Designing a nanobody against a Streptomyces sulfotransferase domain-containing protein

The target is a sulfotransferase domain-containing protein from Streptomyces, and the sequence used here may be just one domain of it. Its binding site is built from helices and loops, with aromatic side chains set among many acidic ones.

Target sequence: MLFLDRFRELAGDLGRSPRLTPHRAIEEWSEFVDDCTEGYEGTLFEYWDDVSIRSFLQRVIDDSVVRETPELEWFKSEIHRADEKFANLLDQGFEMKGGRGWWERKIPRIAGREMAENVKEQYGYEVDVI

Starting nanobody: EVQLVESGGGLVKPGGSLRLSCAASGFTVSTYTMAWFRQAPGKEREFVSAIDANGITFYADSVKGRFTISRDNAKNSLYLQMNSLRAEDTAVYYCAASDDEGNPGRLEYWGQGTLVTVSS

Numbering runs sequentially along each chain, with no antibody scheme. All structures and binding effects here are computed, not measured.

In the starting model, binder T33, F47, A50 and F58 surround target F45. From the binder's CDR3 loop, N103 and P104 together reach target W48, M96, Q122 and Y123, while binder R45 and R106 form salt bridges with target D49 and E104. Each variant is made from the best design so far, called the parent, and compared with it.

We begin with F58L in CDR2 and G102S and P104S in CDR3. In a word, the prediction is worse, and by a wide margin. In the parent, binder F58 rests on target F45 and N118, binder G102 grazes target M96 and Y123, and binder P104 lies against target Q122 and Y123. The variant cannot be placed reliably on the target, so we have no new contacts to read and cannot blame any one swap. The parent stays.

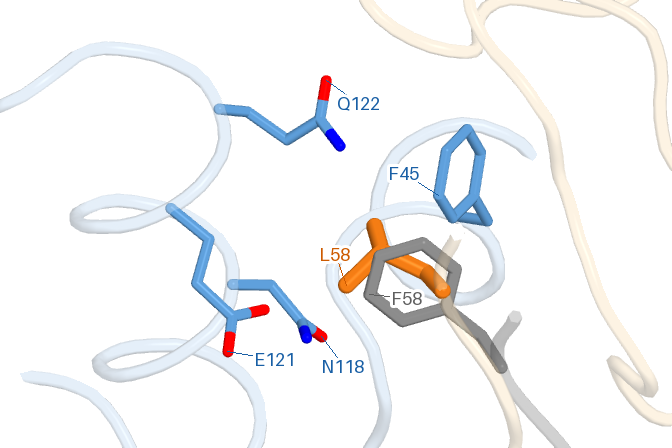
Binder F58L near target F45, N118, E121 and Q122, with the old side chain gray, the new one orange and target residues blue. Only one of the repeated predictions is pictured each time, with dashes for its possible hydrogen bonds; only those that persist from model to model count as bonds in the text.

If we introduce I56N in CDR2 and R106G in CDR3, predicted binding holds about steady. Binder position 56 gives up its packing on target E121, and position 106 trades its salt bridge with target E104 for a faint touch on target R100. Binder P104 also takes over from N103 against target W48. The salt bridge looks dispensable, but with no gain, neither swap is kept.

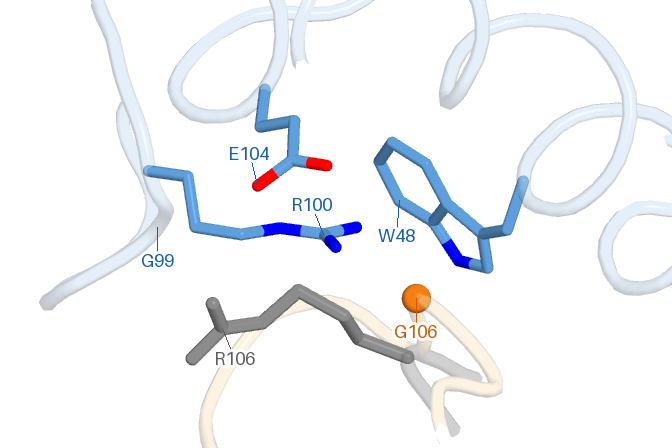
Binder R106G with target W48, G99, R100 and E104.

The combination of A50R and F58Y in CDR2 with N103D in CDR3 seems to hurt predicted binding badly. Binder A50 and F58 both touch target F45 in the parent, and binder N103 hydrogen-bonds to target W48 and Y123. No convincing complex emerges afterward. Two new charges beside aromatic rings may be costly, though the swaps are not tested separately. We discard all three.

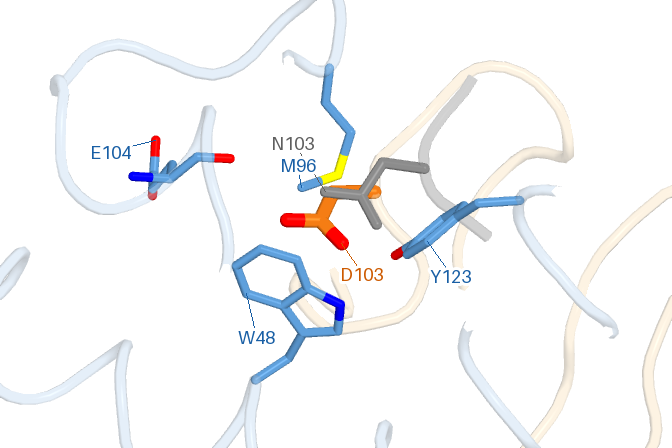
Binder N103D laid onto the parent's pose, with target W48, M96, E104 and Y123.

For D52L in CDR2 with G102E in CDR3, the one-word prediction is better. Binder D52 hydrogen-bonds to target Q122 but sits near the like charge of target E121, whereas leucine packs on target F45 and W48. Binder E102 now rests on target G98. The pose shifts, giving binder N103 a hydrogen bond to target E104 and breaking the salt bridge between binder R45 and target D49. Replacing a repelled acid with a hydrophobic group plausibly helps, but the credit belongs to the pair. This variant becomes the parent.

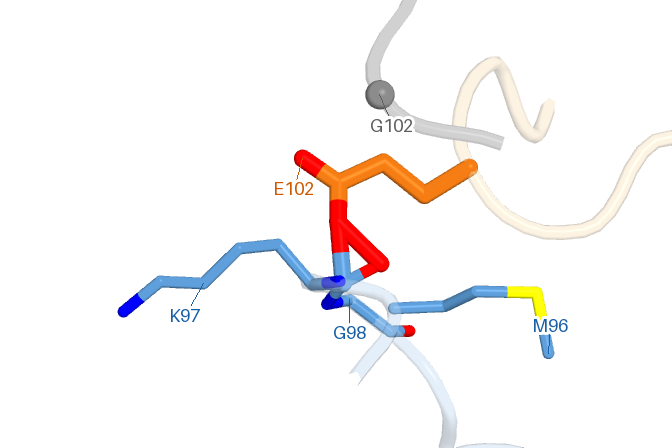
Binder G102E with target M96, K97 and G98.

With L107D in CDR3, we can expect much looser binding. Binder L107 lies against target F45, and with aspartate there the model finds no dependable pose. A likely reason is that a carboxylate must shed water to sit beside a phenyl ring, on a surface that is already acidic. We keep the leucine.

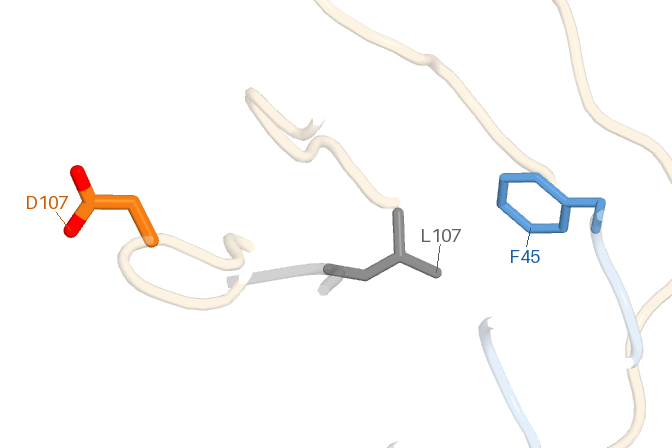
Binder L107D laid onto the parent's pose, beside target F45.

The A35V swap in CDR1 seems to do little to predicted binding. Alanine packs on target F45, while the larger valine only brushes it as the pose shifts. Binder T33 and L52 also lose that ring, but binder R45 regains its salt bridge with target D49. These changes may roughly cancel, and the parent stands.

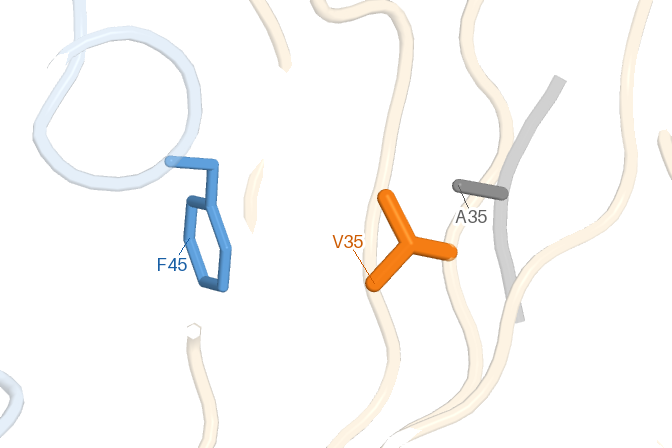
Binder A35V beside target F45.

Summed up in a word, N103M, G105S and R106Q in CDR3 are predicted to be better. Binder M103 gives up asparagine's hydrogen bond to target E104 and lies along target W48, G99 and E104. Where glycine hardly made contact, binder S105 presses on target F45, W48 and D49 and hydrogen-bonds to the backbone of the latter two. Binder Q106 loses the salt bridge to target E104, but also removes a positive charge from beside target R100. A closer fit around target W48 may outweigh the losses, which include packing by binder F37 and L107. All three swaps go into the new parent.

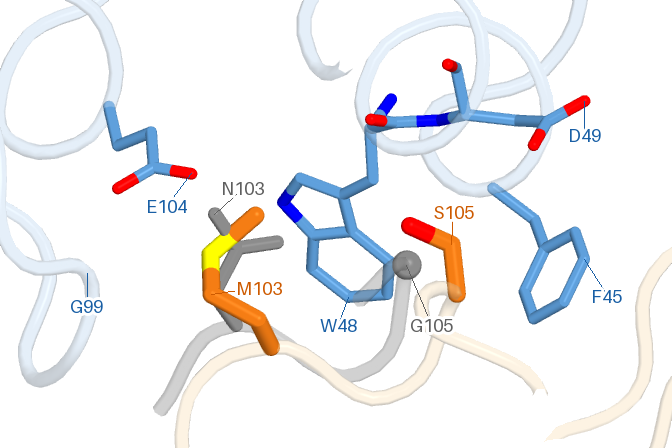
Binder N103M and G105S with target F45, W48, D49, G99 and E104.

If we make N54Q and F58G in CDR2 along with P104A in CDR3, modelled binding becomes far looser. In the parent, binder N54 just reaches target Q122, binder F58 covers target T43, F45 and N118, and binder P104 sits on target W48. The variant has no trustworthy pose. Removing either ring could be responsible, and none of the swaps is kept.

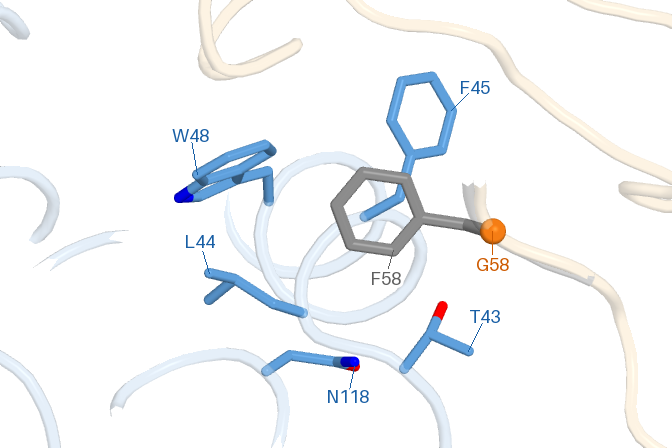
Binder F58G laid onto the parent's pose, with target T43, L44, F45, W48 and N118.

The CDR2 pair L52V and N54R seems to hurt predicted binding. The shorter valine loses leucine's contact with target W48, while the arginine gains hydrogen bonds to target Q122, including its backbone. Binder I56, E102 and M103 also lose their packing on target Q122, G98 and G99, respectively. The new hydrogen bonds apparently do not repay the lost packing, so the parent remains.

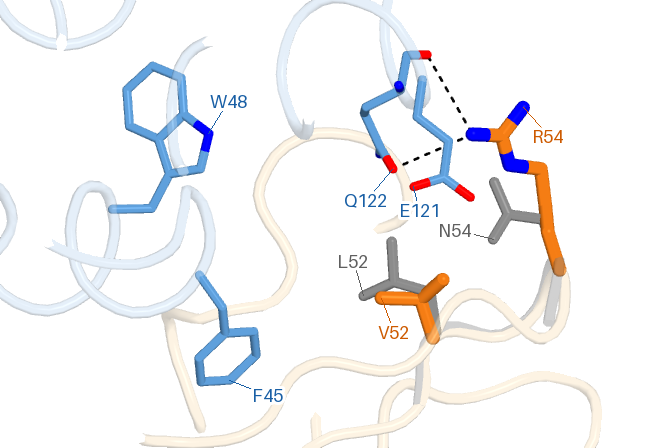
Binder N54R and L52V with target F45, W48, E121 and Q122.

The word for I56T in CDR2 with E102H in CDR3 is neutral, as far as the prediction goes. Binder I56 packs on target E121 and Q122, whereas threonine only skims Q122. Histidine rests on target G98 just as glutamate does, suggesting that this contact needs no negative charge. Binder D100 gains a salt bridge with target R100, but we carry neither swap forward.

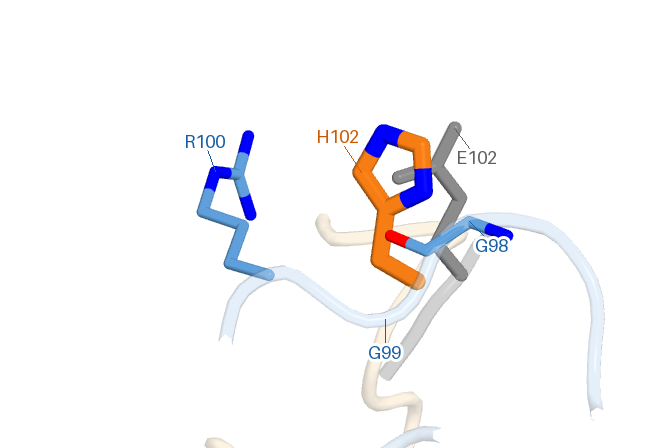
Binder E102H with target G98, G99 and R100.

Introduce P104L in CDR3, and we see much weaker predicted binding. Proline packs on target W48, while the leucine variant settles into no clear pose. Since leucine is also hydrophobic, the loop may depend on proline's compact shape or its restraint of the backbone. Proline stays.

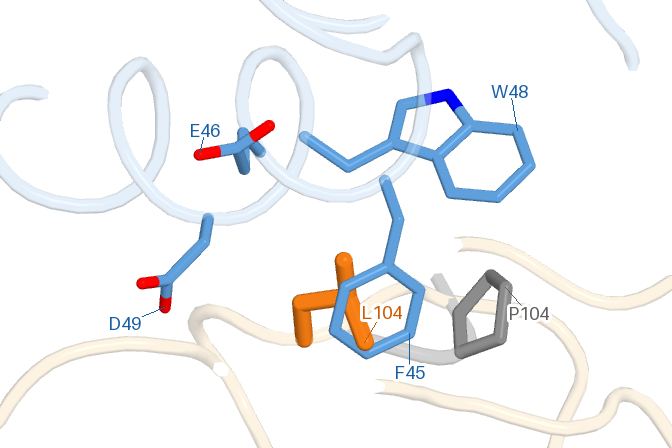
Binder P104L laid onto the parent's pose, with target F45, E46, W48 and D49.

Combining A50W in CDR2 with P104Y and S105F in CDR3 appears to do great harm to computed binding. The parent's small side chains at these positions fit against target F45, W48 and D49, and with three large rings no reliable complex is found. Crowding is possible, but losing the proline could be enough, given P104L. The parent is unchanged.

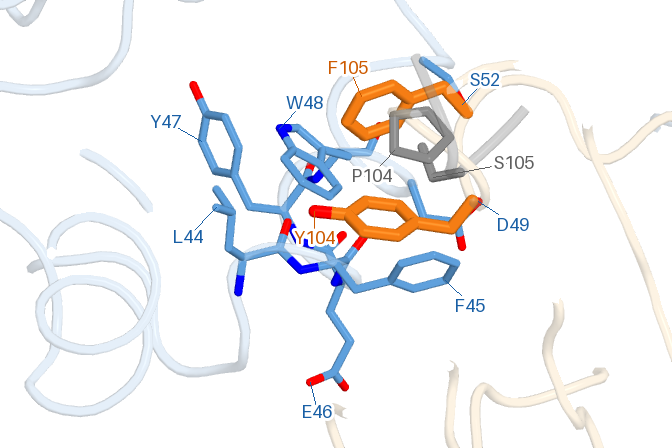
Binder S105F and P104Y laid onto the parent's pose, with target F45, W48, D49 and their neighbors.

If I had to sum up the prediction for S105W in a word, it would be neutral. This CDR3 tryptophan loses serine's hydrogen bonds to the target backbone but packs on target F45, W48 and M96. Binder F37 and L107 gain contact with target F45, while binder L52 leaves target W48. Position 105 can therefore take a large ring, perhaps because packing makes up for the hydrogen bonds. We stay with serine.

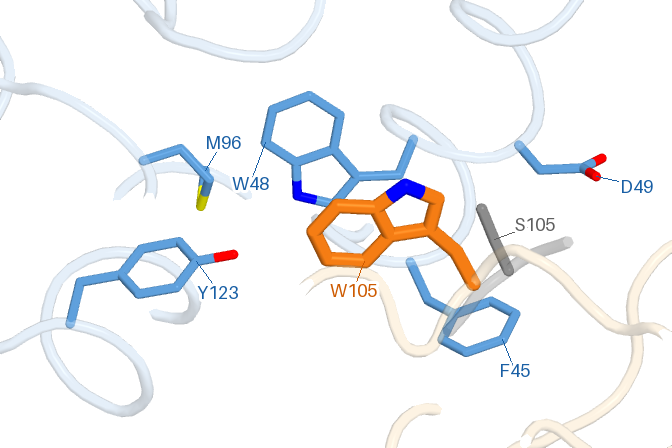
Binder S105W with target F45, W48, D49, M96 and Y123.

With L52I and N54Q in CDR2 and L107H in CDR3, we should expect far looser binding. In the parent, binder L52 meets target W48, while binder N54 and L107 lightly touch target Q122 and F45. The variant yields no credible pose, so contacts cannot explain the drop. A polar residue at binder position 107 recalls L107D, but the other swaps may contribute. All are dropped.

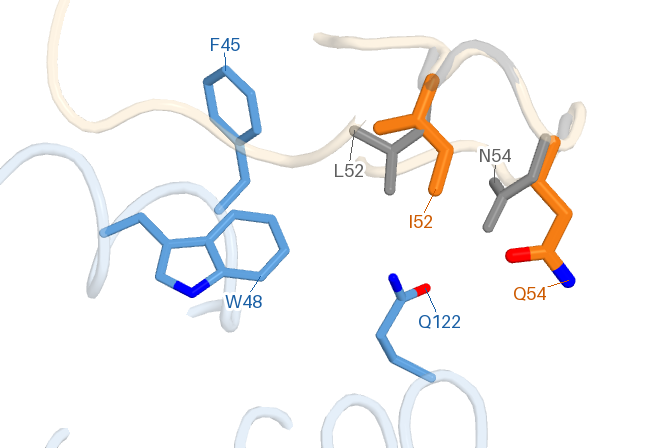
Binder N54Q and L52I laid onto the parent's pose, with target F45, W48 and Q122.

The S105Y swap in CDR3 seems to leave predicted binding about where it is. Tyrosine keeps the packing on target F45 and W48 without serine's hydrogen bonds. Binder L52 and P104 come off target W48, while binder F37 picks up target D49 and binder L107 picks up target F45. As with tryptophan, this looks like an even trade, and the parent stays.

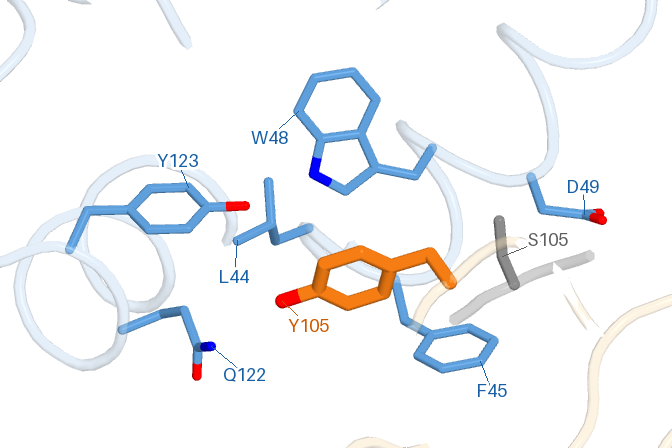
Binder S105Y with target L44, F45, W48, D49, Q122 and Y123.

In a word, I56Y in CDR2 is predicted to be better. Isoleucine only packs on target E121 and Q122. Tyrosine keeps both contacts, extends to target N118, and hydrogen-bonds to target N118 and E121. Binder F58 gains target L44, although binder L52 loses target W48. The shorter asparagine and threonine make little contact here, so the advantage probably comes from combining reach with a polar tip. This swap is kept.

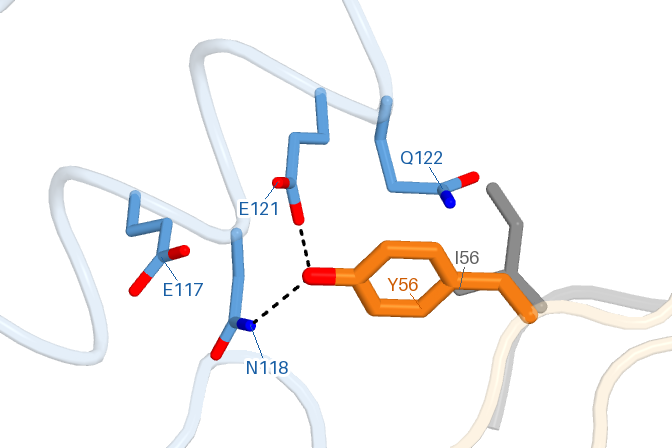
Binder I56Y with target E117, N118, E121 and Q122.

The best design overall carries D52L, I56Y, G102E, N103M, G105S and R106Q. It is predicted to bind far better than the starting nanobody, with moderate confidence in the modelled interface.

Final sequence: EVQLVESGGGLVKPGGSLRLSCAASGFTVSTYTMAWFRQAPGKEREFVSAILANGYTFYADSVKGRFTISRDNAKNSLYLQMNSLRAEDTAVYYCAASDDEEMPSQLEYWGQGTLVTVSS

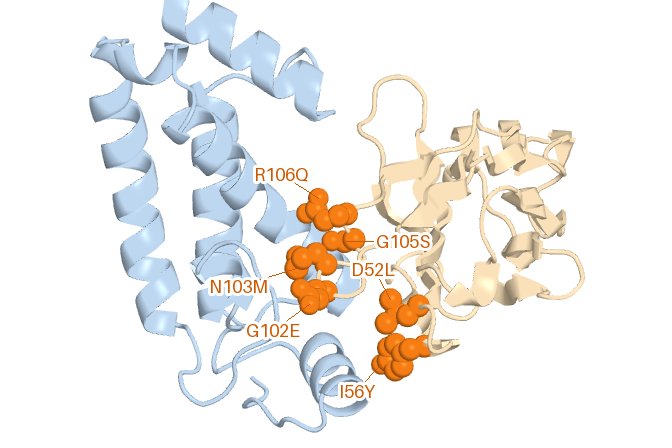
The whole final complex, with the target pale blue, the binder pale orange and side chains that differ from the start as orange spheres.

The predictions favor a binder that covers target F45 and W48 with uncharged, mostly hydrophobic side chains. Binder F37, F47, A50, F58 and L107 surround the first ring, M103 lies on the second, and S105 touches both, with tryptophan or tyrosine serving about as well as that serine. Leucine is favored at binder position 52, though it is never tested alone and its packing does not persist.

Around this center, the models favor polar partners: binder Y56 for target N118 and E121, and binder N54 for target Q122. Binder K64 and D100 add salt bridges to target E114 and R100, whose value is untested.

The clearest things to avoid are an acid at binder position 107 and the loss of binder P104, since every variant lacking that proline is predicted to bind far worse. Replacing binder F58 or enlarging binder A50 also looks risky, although that evidence comes only from combined swaps.